Editing a nanobody against a DinB superfamily protein

The starting design was a 125-residue nanobody, set against a DinB superfamily protein from Chitinophagaceae mainly through its CDR2 and CDR3 loops. All structures here were modeled rather than measured, so every effect on binding is a prediction.

Target: MKPDVFTTILVRDLNKLKAELNAYFNESSIWQVLPGTTNSAGNLALHLVGNLNHYIGHVLGKSGYQRQRDKEFSLKDVPRKEIILAIDYTADLVKRVMDELSEADLEQPFPEKYGDEIVLTGYFLVHLCSHAAYHIGQVNYHRRLLHYIPA

Starting nanobody: DVQLVESGGGLVQPGGSLRLSCAASGRTLDDYPMGWFRQAPGKAREFVVAILWLNIIKDAVSLEGRFTISRDNAKNTVYLQINSLRPEDTAVYYCASKKTRSLSGPPGESEYDYWGQGTLVTVSS

Folding the sequences together gives this model.
């Protein structure tokens, strides 16, 4: 499997995340926490930005990114336009880092554990794709549920 | 008042490496955007790399990843690591900061509120 497959999937999904955020009728709704849930769509978007910048940027690409995971979940009311720009920068980072990887690199151990286990880099990249799609699905449903109740 | 002081410039050989420092005073760096710019003789000042709110990094694509920014809040200092130095990297390097937190980091120097005096890097040719 060539590394560019992961680029294609992640960039497609990051573009979908931008589209979901732009589809909110009211920007402030991005930051609501719905009953029975723990995270707003804004926090999930910041989390995906931090997640990909850490694993693809810092771990694989040596970008120097210093993750502030707690802030991904504690920040509120970050302007939508700024989140969109951060997603764009993350997509650019994904493209540049993945372009430098070979098929052989995918067969090397990933430098950080997945849970309690060491996994191959290719496996970890599948996890990153799955993780991004999971949270984007949460954002989609968050938006749809908020839009269900007309103003 | 916020002051930024760059240091670490000097004469280096092509292919070498250099680490620049930008010490801040007058406020803590915290997670305010910080950027590095450079100005070669006779040219406009150009964007090199920035570290933004949440430490998101934006770099100039034309520099091919040779420039790495980092932040050390304990020392109230931002660093620029320059690798694989080329003669065209000869320039005065400036540190800059925004007064507000943001995830937007456009490369335009008009977006930055505080500037250092610069430090000269000379790459022999």
């Amino acid at each position: 499997m060539k590394p560019d497959v992961f680029t294609t999937i992640l960039v497609r999904d990051l573009n979908k995340l931008k589209a979901e955020l732009n589809a909110y009728f009211n920007e402030s709704s991005i930051w609501q926490v719905l009953p029975g849930t723990t995270n707003s769509a804004g926090n999930l978007a910041l989390h995906l930005v931090g997640n990909l910048n850490h694993y693809i940027g810092h771990v694989l690409g040596k970008s120097g990114y210093q993750r502030q995971r707690d802030k991904e979940f504690s920040l509120k009311d970050v302007p939508r336009k700024e989140i969109i720009l951060a997603i764009d920068y993350t997509a650019d980072l994904v493209k540049r880092v993945m372009d430098e990887l070979s098929e052989a690199d995918l067969e090397q151990p990933f430098p950080e554990k997945y849970g309690d286990e060491i996994v191959l880099t290719g496996y970890f990249l599948v996890h990153l794709c799955s993780h991004a799609a999971y949270h984007i699905g949460q954002v989609n449903y968050h938006r749809r549920l908020l839009h269900y109740i007309p103003a | 008042d916020v002051q930024l002081v760059e240091s670490g410039g000097g004469l280096v050989q092509p292919g070498g490496s250099l680490r620049l420092s930008c010490a801040a005073s007058g406020r803590t760096l915290d997670d305010y955007p910080m950027g590095w710019f450079r100005q070669a003789p006779g040219k406009a000042r150009e964007f090199v790399v920035a570290i933004l709110w949440l430490n998101i990094i934006k770099d100039a694509v034309s520099l091919e990843g040779r420039f790495t920014i980092s932040r050390d809040n304990a020392k109230n200092t931002v660093y620029l690591q320059i690798n694989s130095l080329r003669p065209e990297d000869t320039a005065v390097y400036y540190c800059a900061s925004k007064k507000t937190r943001s995830l937007s980091g456009p490369p335009g120097e008009s977006e930055y509120d505080y500037w250092g005096q610069g430090t000269l890097v000379t790459v022999s040719s």

Numbering runs sequentially along each chain, without an antibody scheme. The binder's CDR2, from L52 to D59, lay across the target's helical L46, V49 and Y89 and the loop around Y65. CDR3 met the target helix carrying E82, L85 and A86. The binder's D31 and D59 formed salt bridges with the target's K71 and R96.

Each variant was built on the best design so far, called the template. Edited positions always belong to the binder, and the residues they touch to the target.

The first variant changed W to L at position 53, L to Q at 103 and S to A at 104. W53 had rested on the target's L75 and V78, L103 on E82 and A86, and S104 on L85. Given these edits, the model expected improved binding, and this became the template. L53 and A104 made only light contact, while Q103 kept a backbone hydrogen bond to E82. The binder's L54 gained one to the target's Y65, though its N55 and G105 lost contacts. Smaller side chains may have let CDR2 settle differently, but no edit could be credited alone.

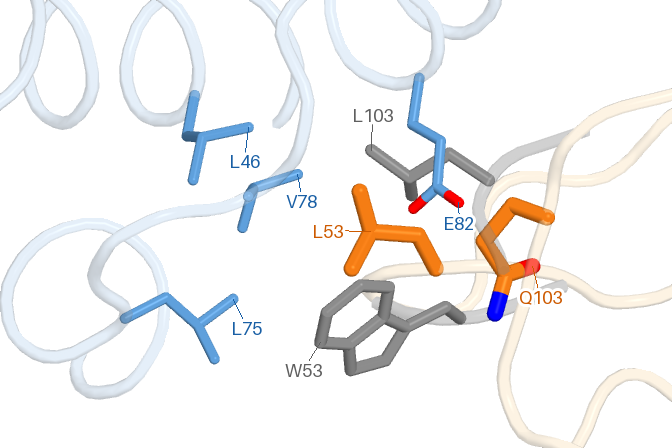
L to Q at 103 and W to L at 53 near the target's L46, L75, V78 and E82, with the old binder laid onto the new pose (old side chains gray, new orange, target blue). These views use one predicted model apiece and draw its polar contacts as dashes; the description keeps to bonds found in a majority of the models.

Next came L to V at position 54 in CDR2, where leucine nestled among the target's L46, K71, E72 and L75. Following this edit, the target was predicted to be bound far worse than by the template. Valine kept the backbone bond to Y65 but lost the side-chain packing, probably because it was too short to reach.

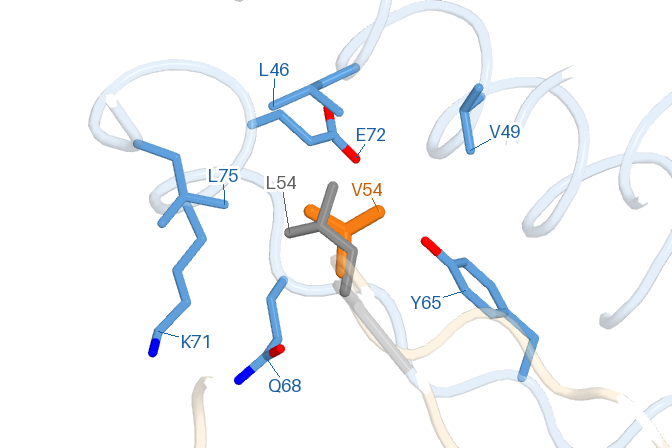
L to V at 54, with the target's L46, Y65, K71, E72 and L75.

Another variant changed G to N at position 105, a CDR3 residue that by now had no lasting target contact. The predicted outcome was a gain, and it became the template. Asparagine made no lasting contact either, but the binder's P106 now rested on the target's Y89, L53 on L75, and N55 on Q66. Replacing a flexible glycine may have steadied the loop.

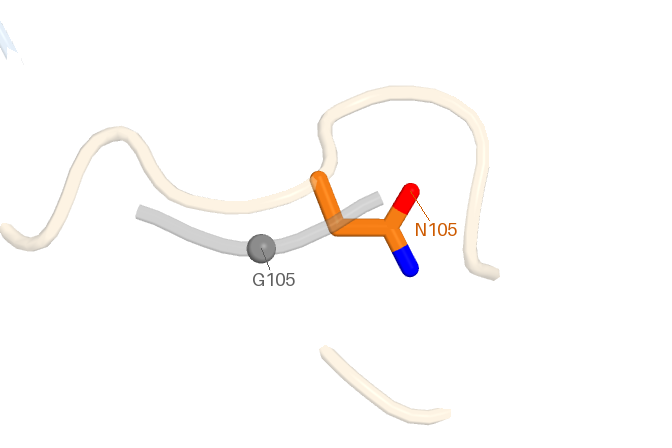
G to N at 105, with no target residue close enough to draw.

CDR3 then took S to R at position 102, Q to R at 103 and P to V at 106. S102 had grazed the target's E82, Q103 had leaned on and bonded to it, and P106 had lain against Y89. Basically, these edits pushed predicted binding downward. R102 reached the backbone of D77 and touched P79, but R103 kept only its backbone bond, and V106 hardly met Y89. Neither arginine formed a salt bridge, and the lost packing may have outweighed the new contacts.

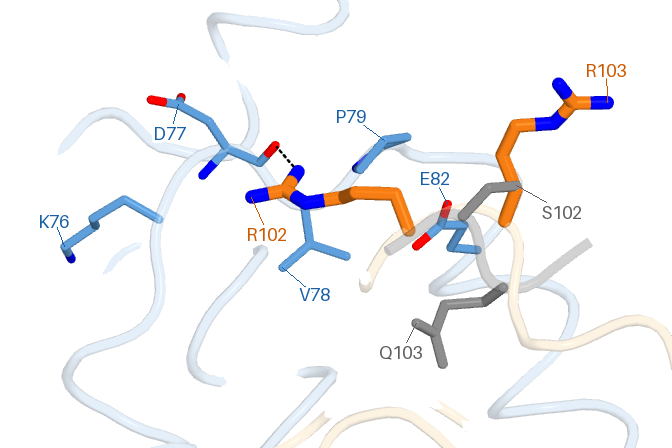
S to R at 102 and Q to R at 103, with the target's D77, P79 and E82.

The next edits were L to I at position 29, D to G at 31 and K to Q at 58. L29 had no regular target contact, D31 paired with K71, and K58 lay against Y89. The model suggested that this greatly enhanced recognition, and the variant became the template. I29 and G31 stayed clear of the target, while the binder's D30 took over the K71 salt bridge. Q58 still lay against Y89. The binder's Q103 traded packing for new hydrogen bonds to E82's backbone and to Y89, and its L53 left L75 and V78. The gain may have come from these rearrangements, with no single edit isolated.

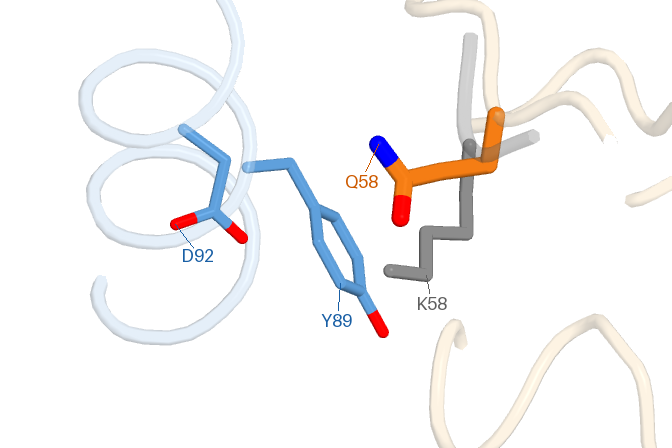
K to Q at 58, with the target's Y89 and D92.

Then came L to D at position 54, replacing the leucine held among the target's L46, K71, E72 and L75. Given this edit, the model expected greatly diminished binding. It found no reliable placement for the binder. A charged carboxylate is costly to bury, and probably suited neither the greasy leucines nor the acidic E72.

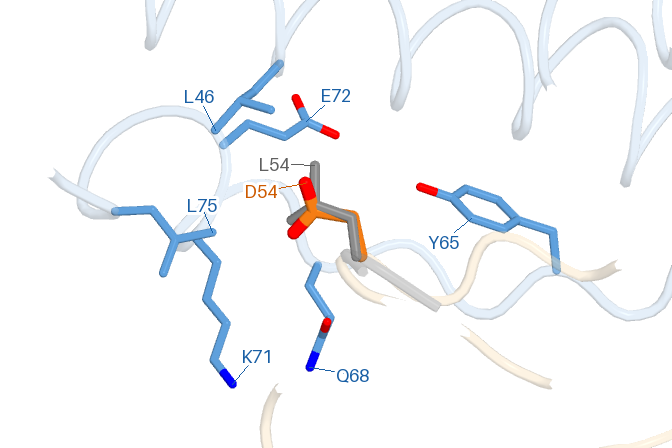
L to D at 54, laid onto the template's pose, with the target's L46, K71, E72 and L75.

A CDR2 variant combined I to V at position 51, L to Y at 54 and I to L at 57. I51 had brushed the target's Q66, L54 had filled its pocket, and I57 had covered G64. Following these edits, the target was predicted to be bound far worse. The pose was too uncertain to read contacts from, though tyrosine's bulk was a plausible cause.

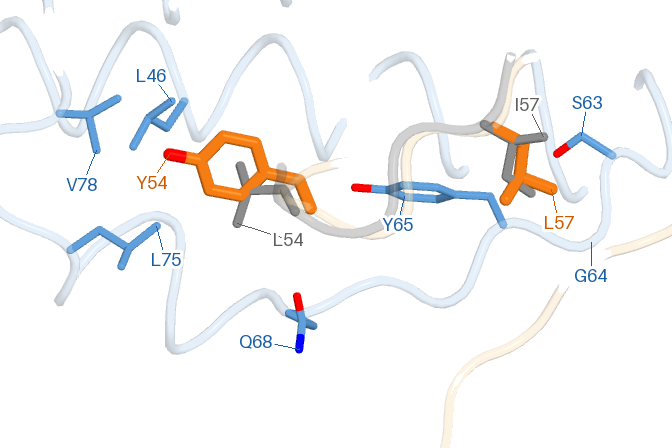
L to Y at 54 and I to L at 57, laid onto the template's pose, with the target's L46, G64, Y65 and L75.

Q to W at position 103 replaced a residue hydrogen-bonded to the target's E82 and Y89. The predicted outcome against the template was a large loss. Tryptophan spread over E82, A86 and Y89 but kept only its own backbone bond to E82. The binder's Q58 gained a bond to Y89, while its I56 lost touch with A86. Extra nonpolar surface apparently did not make up for glutamine's hydrogen bonds.

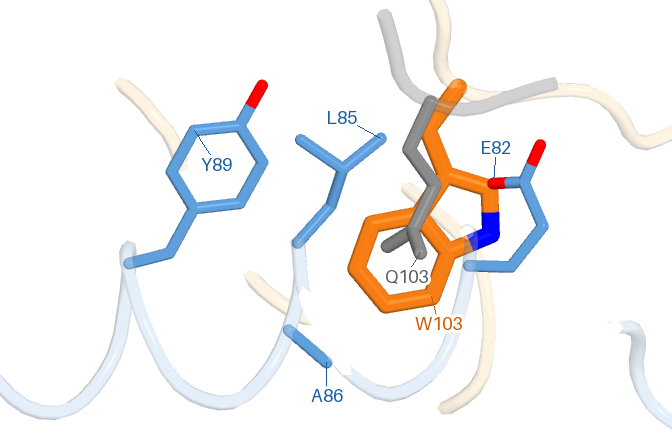
Q to W at 103, with the target's E82, L85, A86 and Y89.

L to Y at position 54 was then tried alone, in the pocket by the target's L46 and L75. Basically, it pushed predicted binding far downward. Again no dependable pose emerged. This edit was therefore enough by itself, probably because a rigid ring could not fit where leucine did.

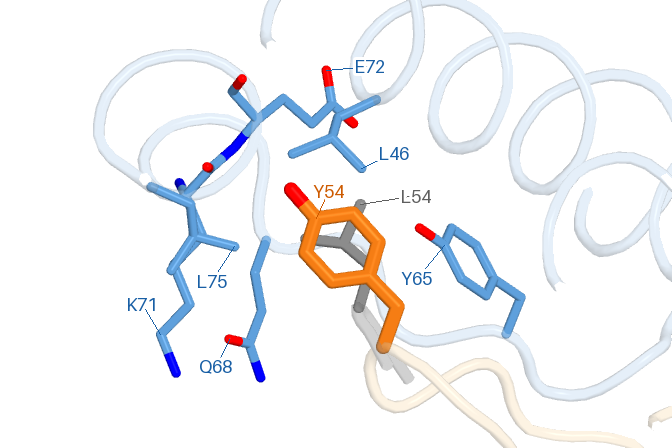
L to Y at 54, with the target's L46, K71, E72 and L75.

The following variant changed L to N at position 54, N to E at 55 and I to F at 56. Beside the pocket leucine, N55 had bonded to the target's Q66 backbone and touched Q68, and I56 had rested on V49 and A86. The model suggested that the edits severely hindered recognition. It could not place the binder with confidence. Asparagine is near leucine's size but polar, so it may have suited the pocket poorly, although its effect was not separated.

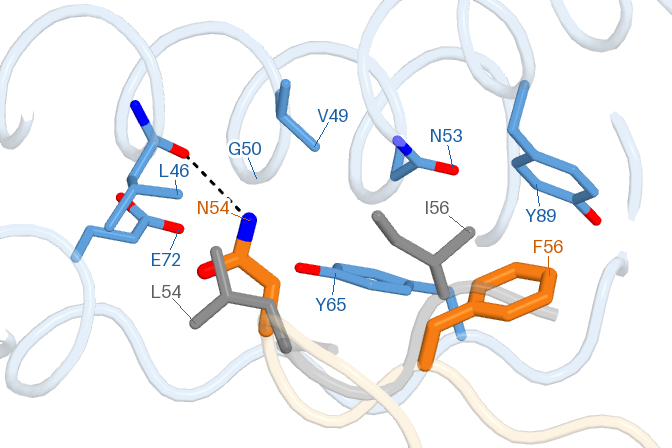
L to N at 54 and I to F at 56, with the target's L46, V49, Y65 and E72.

Next were L to F at position 54, I to V at 56 and A to V at 104. L54 had occupied the pocket, I56 had met the target's V49 and A86, and A104 had skimmed L85 and Y89. Given these edits, the model expected much weaker binding. No trustworthy pose was found. If phenylalanine was responsible, being hydrophobic was not enough without the matching shape.

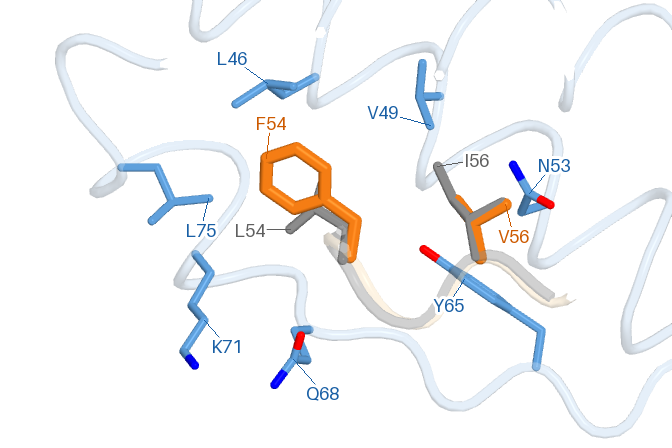
L to F at 54 and I to V at 56, laid onto the template's pose, with the target's L46, V49 and L75.

Another set was D to T at position 30, I to F at 51 and N to L at 55. D30 had paired with the target's K71, while I51 had grazed Q66 and N55 had bonded to it. Following these edits, the target was predicted to be bound far worse. The pose shifted, and the new L55 took the pocket and the Y65 bond from the binder's L54, which moved toward the target's V78. T30 only brushed E82, and F51 made no lasting contact. The pocket still held a leucine, so the slipped loop or the lost salt bridge may have been the cost.

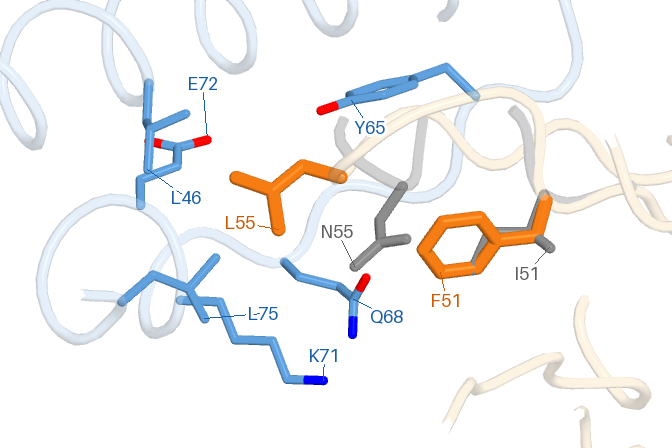
N to L at 55 and I to F at 51, with the old binder laid onto the new pose, beside the target's L46, Y65, K71 and L75.

Then came I to F at position 56, D to Y at 59 and P to M at 106. The old residues had touched the target's V49 and A86, R96, and Y89, respectively. The predicted outcome was a large loss. F56 added contacts with the target's N53 and Y65, Y59 bonded to the backbone of S63, and M106 lost Y89. The binder's L54 lost its Y65 bond, and N55 its packing against Q66 and Q68. The bulkier residues may have pried CDR2 out of position.

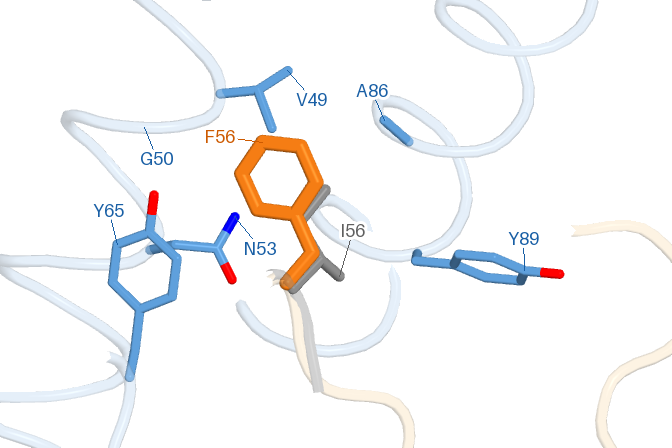
I to F at 56, with the target's V49, N53, Y65 and A86.

A further variant changed D to P at position 30, L to V at 54 and I to L at 57. These had supplied the bridge to the target's K71, the pocket packing and the G64 contact. Basically, the edits pushed predicted binding steeply downward. The binder's placement was unresolved. Valine had already fared badly alone, and proline could not supply the salt bridge.

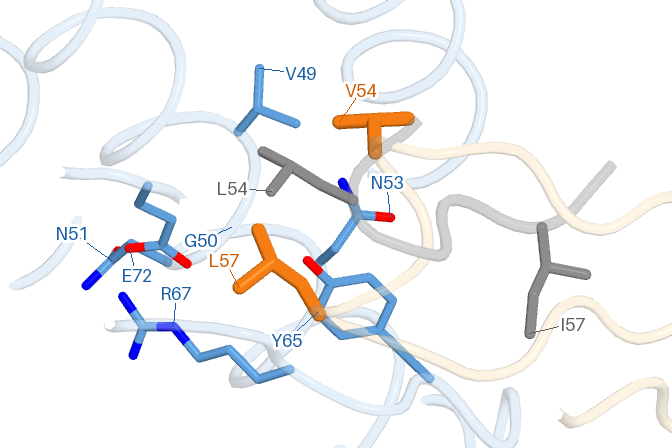
L to V at 54 and I to L at 57, laid onto the template's pose, with the target's V49, Y65 and E72.

D to Q at position 59 replaced the salt-bridge partner of the target's R96. The model suggested that recognition was about unchanged, and the template stayed. Glutamine made no lasting contact. The bridge apparently contributed little, perhaps because water competes well for exposed charges.

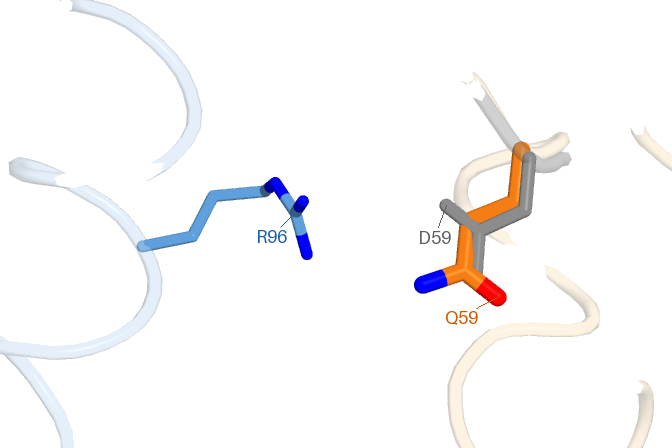
D to Q at 59, with the target's R96.

Three starting residues were then restored, with I to L at position 29, Q to L at 103 and A to S at 104. I29 had no regular contact, Q103 had bonded to the target's E82 and Y89, and A104 had skimmed L85 and Y89. Given these edits, the model expected sharply diminished binding. L103 lay against E82 and A86 but kept only its backbone bond to E82, and S104 also touched E82. Among other shifts, the binder's P106 left Y89 and its I56 left A86. As with tryptophan, losing glutamine's hydrogen bonds may have mattered, though here it was not isolated.

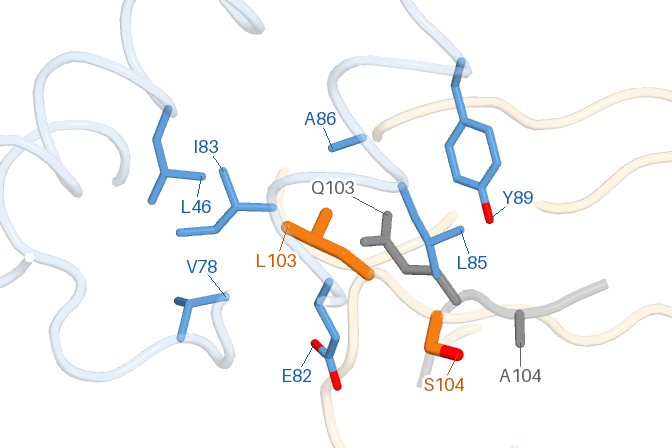
Q to L at 103 and A to S at 104, with the target's E82, L85, A86 and Y89.

CDR2 next took I to L at position 51, L to K at 54 and N to R at 55. I51 and N55 had met the target's Q66, and L54 had sat in the pocket. Following these edits, the target was predicted to be bound much less well. No convincing pose was found. Burying lysine and adding positive charge near the target's K71 were plausible causes.

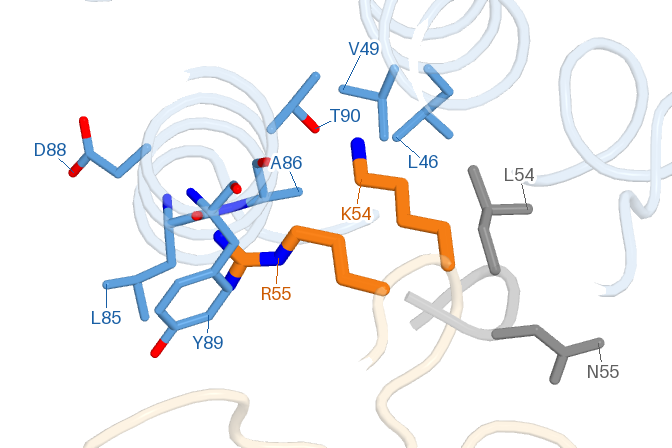
L to K at 54 and N to R at 55, laid onto the template's pose, with the target's L46, V49, A86 and Y89.

Another variant changed I to V at position 56, Q to F at 58 and A to T at 104. I56 had rested on the target's V49 and A86, Q58 had lain against Y89, and A104 had skimmed L85 and Y89. The predicted outcome was a wash, and the template stayed. V56 and T104 made only glancing contacts, while F58 kept the packing against Y89. These positions seemed tolerant, although a gain and a loss could have canceled.

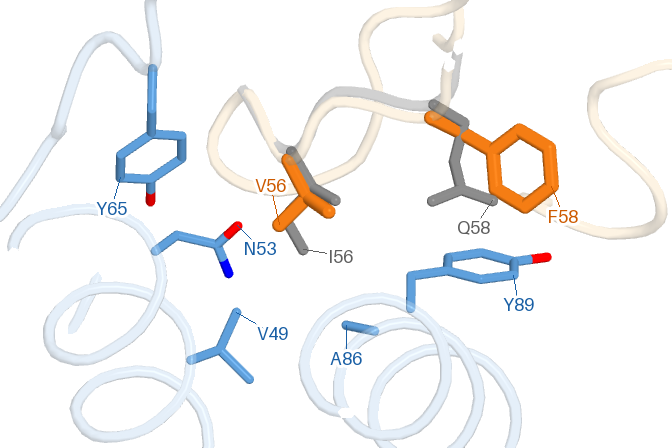
I to V at 56 and Q to F at 58, with the target's V49, A86 and Y89.

The best design overall was the fifth variant, predicted to bind far better than the start, with a confidently modeled interface. It carried the new residues I29, G31, L53, Q58, Q103, A104 and N105.

Final nanobody: DVQLVESGGGLVQPGGSLRLSCAASGRTIDGYPMGWFRQAPGKAREFVVAILLLNIIQDAVSLEGRFTISRDNAKNTVYLQINSLRPEDTAVYYCASKKTRSQANPPGESEYDYWGQGTLVTVSS

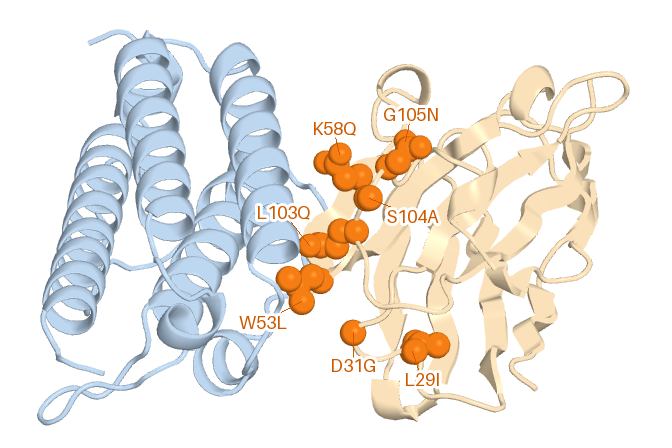
The whole final complex, with the target pale blue, the binder pale orange and the side chains that differ from the start as orange spheres.

Above all, the predictions favored leucine at binder position 54, among the target's L46, K71, E72 and L75, with a backbone bond to Y65. Every variant with a shorter, aromatic, polar or charged residue there fared far worse. Beside it, they favored asparagine at 55, bonded to the target's Q66, and a modest aliphatic residue at 56 over V49, though both were only edited in combinations.

At position 103 they favored glutamine, hydrogen-bonded to the target's E82 and Y89, over tryptophan, and less directly over leucine or arginine. Asparagine beat glycine at 105. The best design also paired D30 with the target's K71 and set L52, Q58 and P106 against Y89, while position 58 accepted varied side chains and the bridge to R96 looked dispensable. What the predictions argued against was disturbing the leucine's fit, or trading hydrogen bonds for bulk.